The target is a DUF6958 family protein from Jannaschia.

Target sequence: MTERIPCRTPANPEGGTSNIPAWKYDAFARAIRAALADGPMRQAEVKDAAAAHLTDEERAAMGSLGWHATTVRLEMEVRGDLRRLPGAPVRVALP

Starting minibinder sequence: NSILKILIKIVKILLKIVTKIIEIIRKFMEKMDEEEEEAKEKGGKESEEEKLEKKRMERYMERFLFFMLRIQSILKKILKKLLKLLEEEKKLQ

Predicted complex (target, then binder):
Amino acid sequence: MTERIPCRTPANPEGGTSNIPAWKYDAFARAIRAALADGPMRQAEVKDAAAAHLTDEERAAMGSLGWHATTVRLEMEVRGDLRRLPGAPVRVALP
Amino acid sequence: NSILKILIKIVKILLKIVTKIIEIIRKFMEKMDEEEEEAKEKGGKESEEEKLEKKRMERYMERFLFFMLRIQSILKKILKKLLKLLEEEKKLQ
């Protein structure tokens, strides 16, 4: 039985969640932190930048890279593990 | 001013609709992922055509989700500005 992490959105944190396996959350959270280690980046760039920090095994087993990257990023915003910067284009950074 | 209040109401309705659409897309994608994980455990046989079609749908829905999240963000910014304008109008009275 695989533990699942309920993932919220910052725009509607009391709404419904998307639940993903814990290993998928942990892998993408690590990858997103690694991608942002050198500073802020555009929100649109996070998927590809984070995917480069997944192992080949993680990437092959992940399923939809875009959806999981977005799902984890949004829950990280709710948790305060990632900040959305003001302005356009939308950029994100580590706290 | 009644025009400002009408605009606020319209934006709130649009925001509610967009938020619901996002919820639906997210649940759809969650179900697709759950089915993929279950298929791995059972060793089910899918044709290469079925696998390719699922990947196309996933990419389309990912892009649609990202677009709807952008729209939601814009609507929230517009609503915040409209509410600020309404608050400032009340102070002048």

All structures and effects described here come from a structure prediction model, not from measurement, and real binding may differ.

Step 1 changes the binder's R to K at position 26, E to K at position 34 and F to Y at position 66. After these mutations, the binder is predicted to bind far more loosely than the starting design. In the first helix, R26 hydrogen bonds to the target's S18 and C7 backbone and rests against T9. K26 gives these up for the target's G16 backbone and W67. K34 brings a positive charge close to the target's R4, and Y66, in the second helix, moves from the target's A44 to T70. Charge repulsion and the lost bonds are both plausible causes, but cannot be separated here. The starting design remains the current lead.

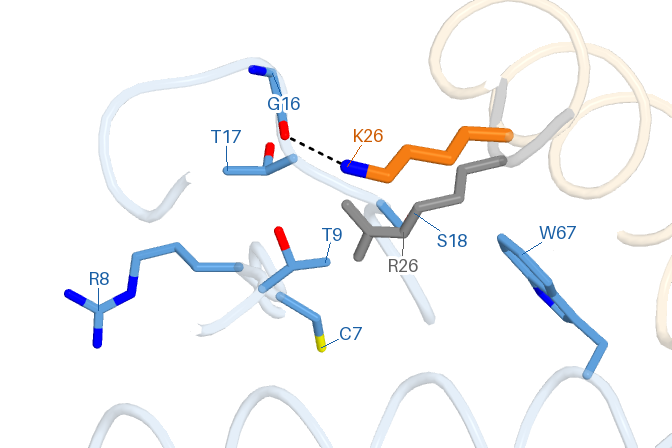
R to K at position 26 near the target's C7, T9, G16, S18 and W67, with the old side chain in gray, the new one in orange and target residues in blue. Only one of the repeated predictions is pictured each time, with dashes for its possible hydrogen bonds; the text follows the consensus of the predictions, so the two can differ.

Step 2 changes E to L at position 36. The binder is predicted to underperform the current lead. Either side chain only grazes the target's G63, so leucine finds little to bury itself against. Elsewhere, the binder's E34 gains a salt bridge to the target's R4, while its E62 loses hold of the target's S64 and W67. The cost may be indirect, and the mutation is dropped.

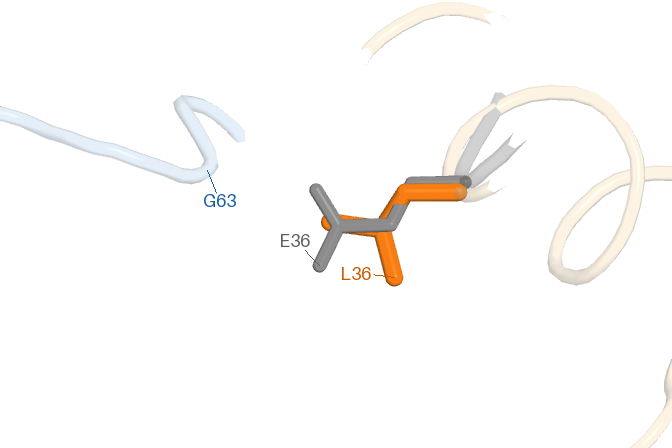
E to L at position 36, beside the target's G63.

Step 3 changes K to M at position 27, M to K at position 29 and D to Q at position 33. The computed result is much weaker binding, with no reliable placement on the target. In the current lead, K27 hydrogen bonds to the target's T17 backbone, M29 lies against its W67, and D33 engages its K24, W67 and H68. The mutations remove a hydrogen bond donor, put a charge beside an aromatic ring and rule out a salt bridge. Any of these could matter, and none is kept.

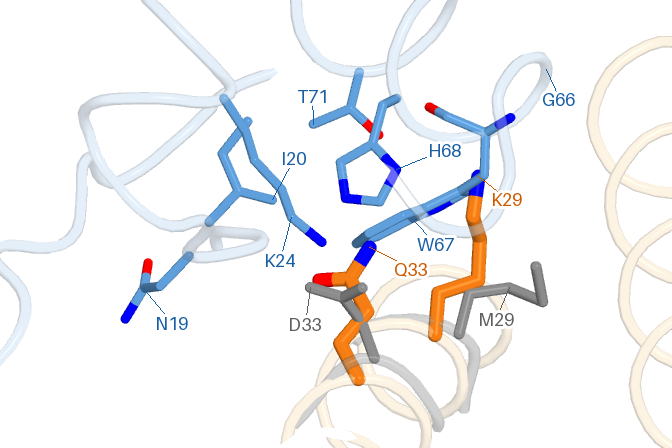
D to Q at position 33 and M to K at position 29, laid onto the earlier design's pose near the target's K24, W67 and H68.

Step 4 changes E to N at position 23, E to L at position 30 and E to R at position 62. After this, the binder is expected to bind far more loosely, and the model cannot settle on a complex. E23 has only light contacts, but E30 hydrogen bonds to the target's N19 backbone, which a leucine side chain cannot do. E62 bonds to the target's S64 and lies along G66 and W67, where a longer, positive arginine may fit poorly. The current lead stays.

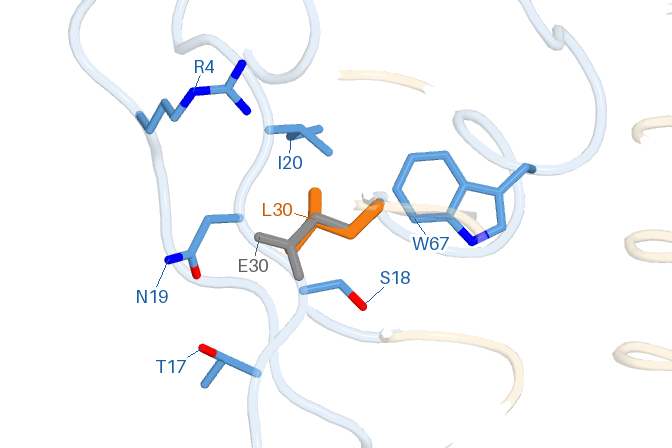
E to L at position 30, laid onto the earlier design's pose near the target's S18, N19 and W67.

Step 5 changes K to T at position 77. The binder is expected to perform about like the current lead. K77, in the second helix, only brushes the target's G87, and T77 makes no lasting contact. There appears to be little to gain or lose here, and the mutation is not adopted in this step.

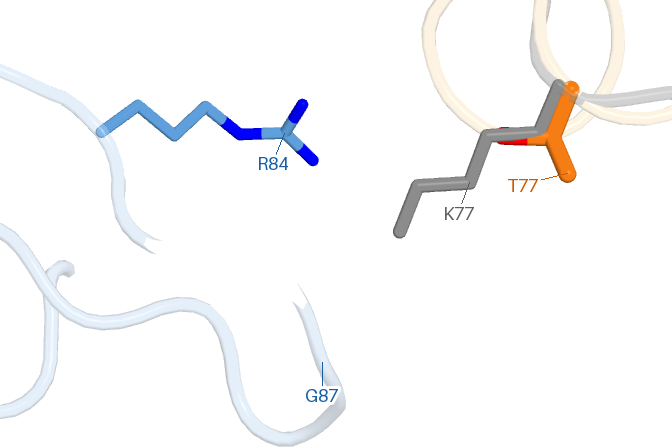
K to T at position 77, near the target's R84 and G87.

Step 6 changes E to R at position 30, L to A at position 65 and Q to M at position 72. Binding is computed to be much weaker, with no dependable pose. Arginine reverses the charge of E30 and lengthens a side chain that sits against the target's S18, N19 and W67. Alanine trims L65, which lightly meets the target's W67 and T70, and methionine replaces an amide beside the target's A11. Position 30 is a reasonable suspect, though it is not isolated. The set is dropped.

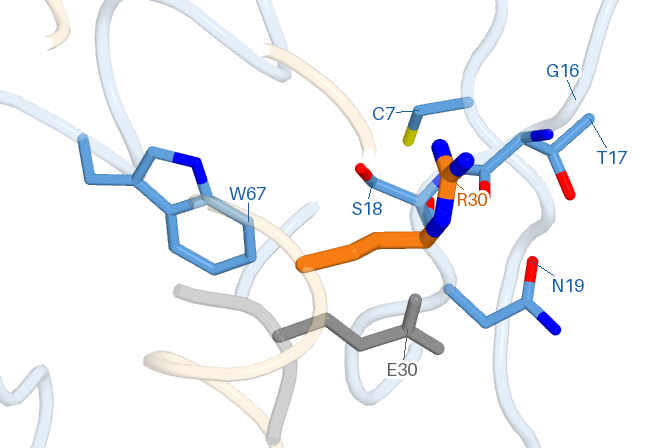
E to R at position 30, laid onto the earlier design's pose near the target's S18, N19 and W67.

Step 7 changes D to E at position 33, K to F at position 40 and E to R at position 62. With these, the binder is predicted to bind far more loosely, again without a trustworthy placement. E33 keeps the charge of D33 but carries it farther out, and F40 cannot make the side-chain hydrogen bond of K40 to the target's A61 backbone. R62 recurs from step 4, which casts suspicion on it without proving it responsible. The current lead is unchanged.

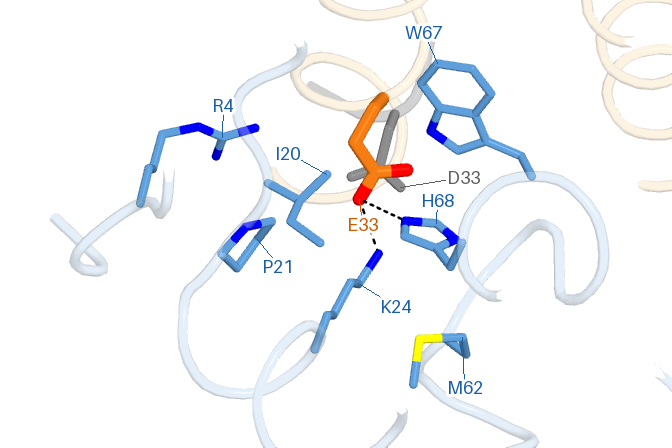
D to E at position 33, near the target's K24, W67 and H68.

Step 8 changes E to N at position 30, D to Q at position 33 and L to F at position 69. The binder is predicted to perform about like the current lead. N30 preserves the hydrogen bond to the target's N19 backbone. Q33 loses the salt bridge to the target's K24, but bonds to its S64 backbone and stays against W67 and H68. F69 meets the target's L74 just as leucine does. Neutral amides thus seem tolerable at 30 and 33, and Q33 alone is unlikely to explain step 3. The mutations are not carried forward.

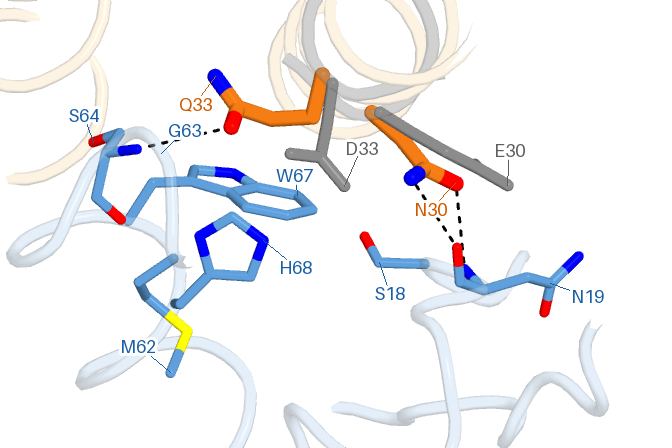
E to N at position 30 and D to Q at position 33, near the target's S18, N19, S64, W67 and H68.

Step 9 changes F to L at position 66. The computed effect is tighter binding to the target. F66 rests on the target's A44, whereas L66 only skims its T70 and R73, so the contacts do not explain the gain. Perhaps a smaller hydrophobic side chain lets the second helix settle more comfortably. The design with L66 becomes the current lead.

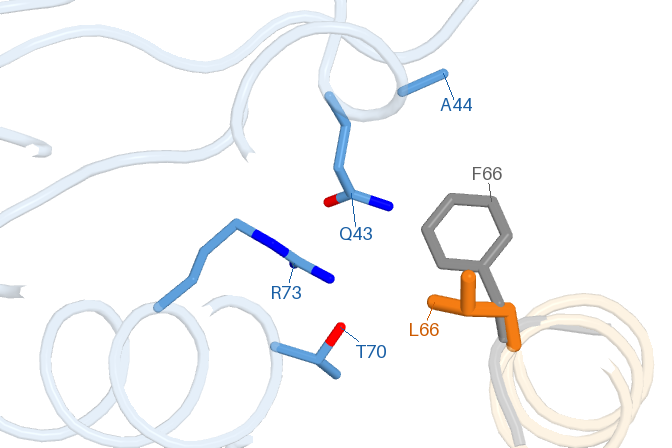
F to L at position 66, near the target's Q43, A44, T70 and R73.

Step 10 changes R to L at position 26. After this mutation, the binder is expected to bind far more loosely. R26 hydrogen bonds to the target's S18 and to the backbone of C7 and G16. Leucine has no polar side-chain atoms and bonds to the target's W67 only through its own backbone. The binder's D33 also loses its bond to the target's H68, and K40 its bond to A61. Losing these polar links probably contributes, and the current lead keeps R26.

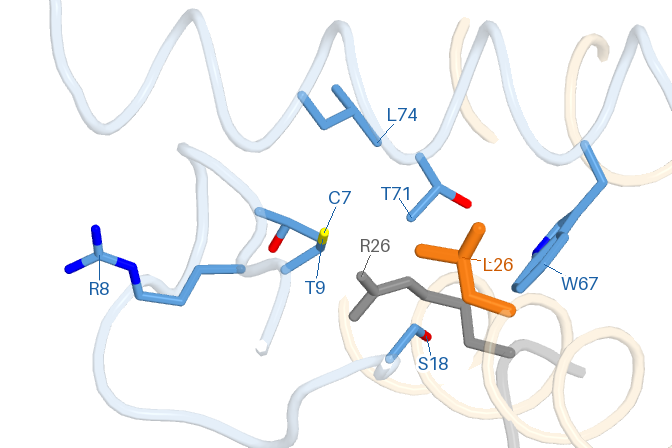
R to L at position 26, near the target's C7, T9, S18 and W67.

Step 11 changes R to D at position 70, K to Q at position 76 and K to T at position 77. The binder is predicted to outperform the current lead. R70 has no stable partner, but D70 hydrogen bonds to the target's Q43 and V90 backbone and nestles against P89. A short carboxylate suits such a site because it can accept bonds from both side-chain and backbone amides. Nearby, the binder's L66 now engages the target's Q43 too. Q76 gives up the bond K76 makes to the target's A11 backbone, and T77 stays clear of the target. D70 is the most plausible contributor, though it is not tested alone. All three mutations enter the current lead.

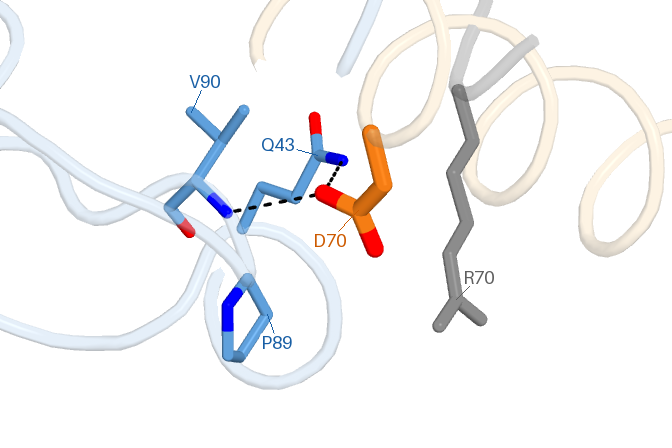
R to D at position 70, near the target's Q43, P89 and V90.

Step 12 changes K to A at position 55. Computed binding is essentially unaltered. Neither side chain at this second-helix position keeps contact with the target, which probably explains the indifference. The current lead retains K55.

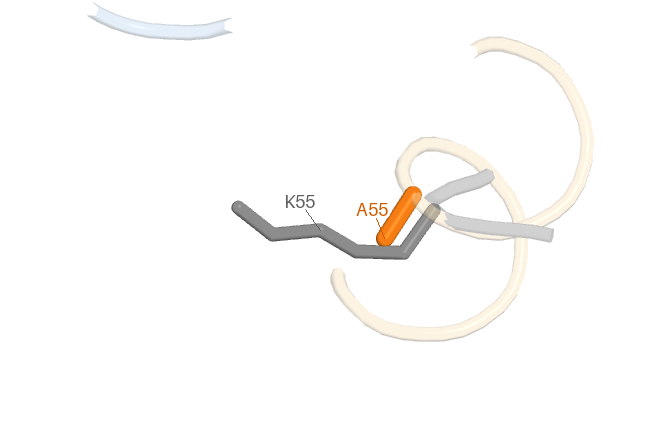
K to A at position 55, with no target residue close enough to be drawn.

Step 13 changes R to N at position 26. After this mutation, the binder is predicted to bind more tightly. R26 reaches the target's C7 backbone and T9, whereas the shorter N26 hydrogen bonds to its W67. The binder's D33 also settles against the target's H68, and K40 regains its bond to the A61 backbone. Arginine's reach is therefore not essential: a compact amide that bonds to W67 seems to suit the site better. N26 joins the current lead.

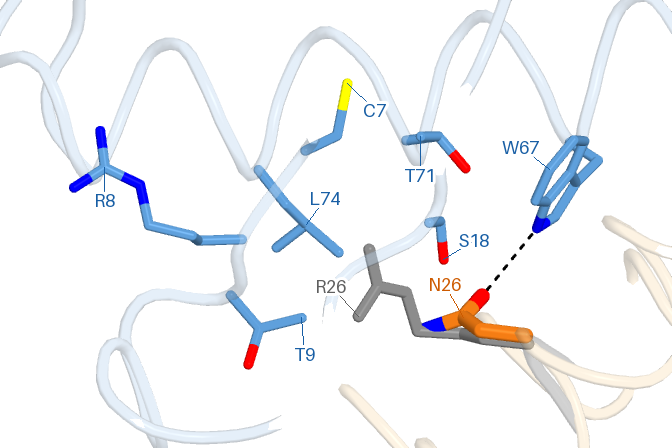
R to N at position 26, near the target's C7, T9, S18 and W67.

Step 14 changes E to I at position 23, N to L at position 26 and D to N at position 33. The binder is expected to underperform the current lead. I23 trades a hydrogen bond to the target's N12 for simple contact with N12 and G15, and L26 bonds to the target's W67 only through its backbone. N33 leaves the target's K24 and H68 for the S64 backbone, while the binder's E62 loses S64 and W67. The combined loss of polar contacts may be the cause, and the set is dropped.

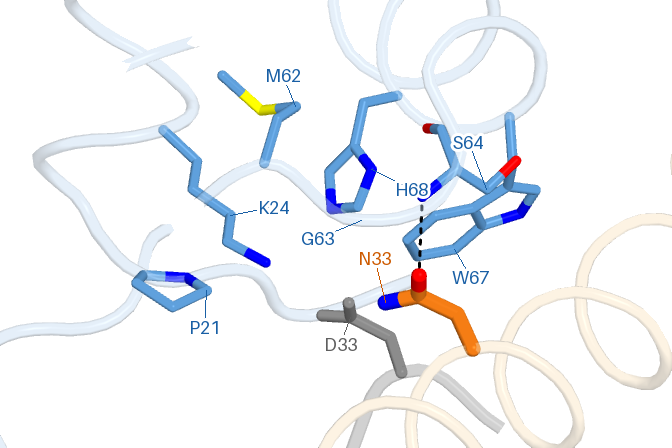
D to N at position 33, near the target's K24, S64, W67 and H68.

Step 15 changes F to D at position 67. The prediction is roughly unaltered binding. Although this position lies in the same helix as the binder's L66 and D70, neither side chain holds onto the target. That probably explains why so drastic a change in chemistry matters little, and the current lead keeps F67.

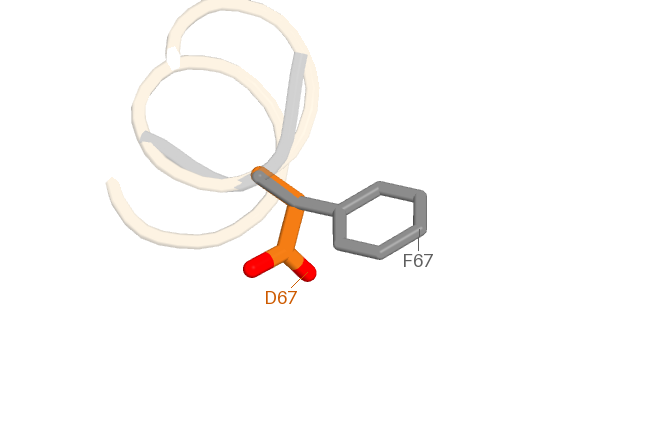
F to D at position 67, with no target residue near enough to be shown.

Step 16 changes E to I at position 23, N to L at position 26 and E to Q at position 37. With these, the binder is expected to bind about as before. I23 again touches the target's N12, and L26 uses its backbone to bond to W67. Q37 loses the salt bridge to the target's K24. The binder's D33 shifts from the target's K24 and H68 to S64, and its E62 gains a salt bridge to the target's K47. Leucine at 26 is thus not always costly, although the contacts do not clearly show why this combination is tolerated. The current lead stays.

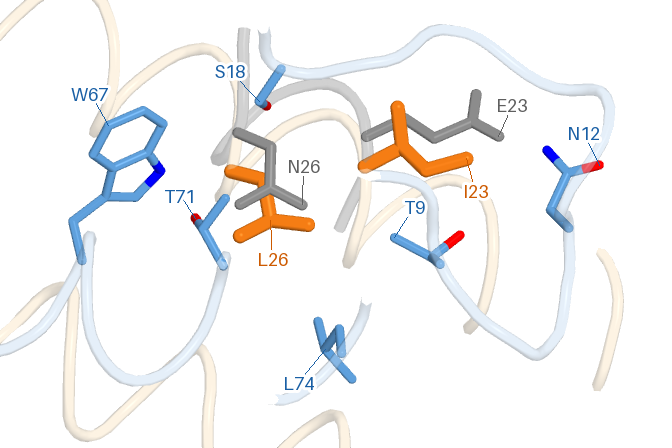
N to L at position 26 and E to I at position 23, near the target's T9, N12, S18 and W67.

Step 17 changes D to N at position 33, Q to E at position 72 and I to L at position 74. The binder is predicted to roughly match the current lead. N33 forfeits the salt bridge to the target's K24, but bonds to both the side chain and backbone of S64 and lies against W67 and H68. E72 sits closer to the target's A11, and the binder's L74 loosens its contact with the target's A88. New salt bridges from the binder's E34 and E37 to the target's R4 may offset the losses. N33 alone probably does not explain step 14, and none of these mutations is kept.

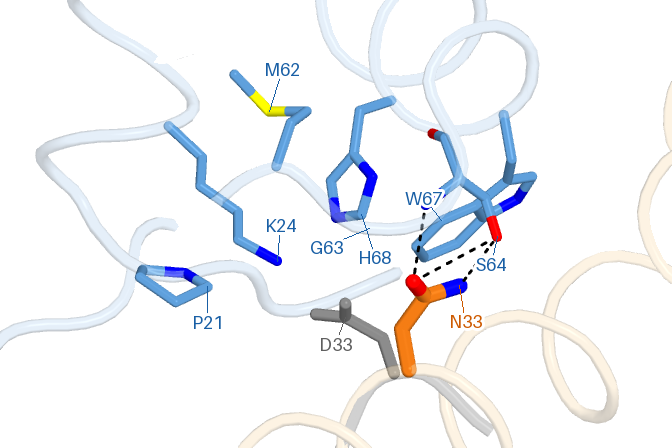
D to N at position 33, with the target's K24, S64, W67 and H68 around it.

Step 18 changes S to F at position 73. The computed effect is weaker binding to the target. S73 hydrogen bonds to the target's R84 and G87 backbone. F73 leans on the target's R84 and V90 but makes neither bond, and the binder's L66 loses its contacts with the target's Q43 and A44. The large ring may prop the second helix away from the surface, so S73 stays.

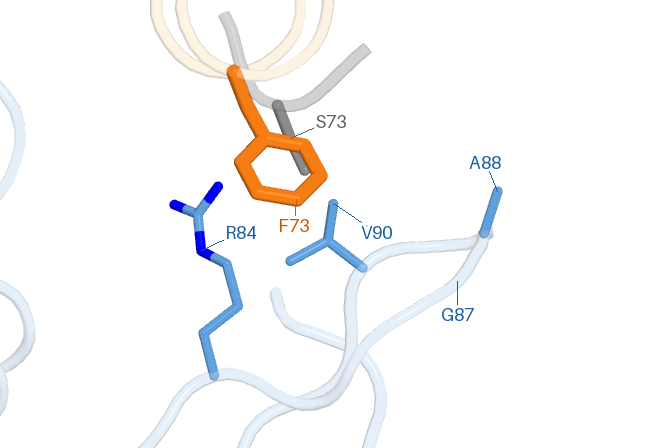
S to F at position 73, near the target's R84, G87, A88 and V90.

The best design overall is the lead from step 13. It carries R to N at position 26, F to L at 66, R to D at 70, K to Q at 76 and K to T at 77. Its interface is modelled with confidence, and it is predicted to bind far better than the starting design.

Final sequence: NSILKILIKIVKILLKIVTKIIEIINKFMEKMDEEEEEAKEKGGKESEEEKLEKKRMERYMERFLLFMLDIQSILQTILKKLLKLLEEEKKLQ

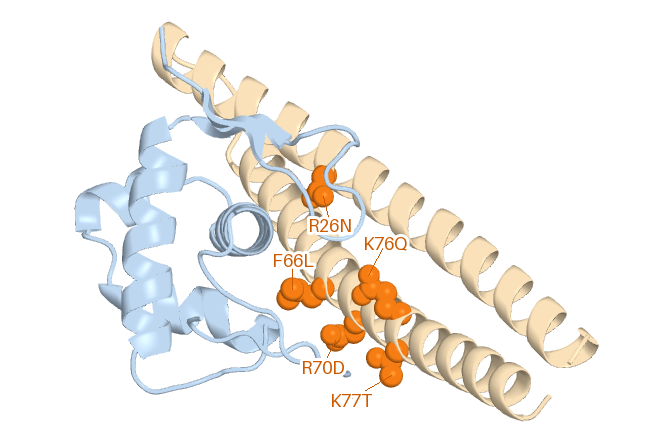
The whole final complex, with the target in pale blue, the binder in pale orange and the side chains that differ from the start as orange spheres.

The predictions favor a binder that surrounds the target's W67 with N26, M29, E30 and E62. Position 26 does best with a compact amide, while leucine there ranges from tolerated to very costly depending on the other residues. Position 30 suits a polar side chain that can bond to the target's N19 backbone. D33 and E37 pair with the target's K24, although neutral amides can stand in for either in some combinations.

Along the second helix, the predictions favor leucine over phenylalanine at 66, a hydrophobic residue at 69 against the target's L74, aspartate at 70 for the target's Q43 and V90 backbone, and a small hydrogen-bonding serine at 73 for its R84 and G87. The binder's Q76 also bonds to R84 in the final model, while positions 55, 67 and 77 appear to matter little.

The clearest things to avoid are a bulky ring at 73 and leucine at 36. Lysine at 26, 29 or 34, leucine or arginine at 30, and arginine at 62 also call for caution, though they appear only within combinations predicted to bind poorly. On this target, the predictions generally reward well-placed polar groups over added hydrophobic bulk.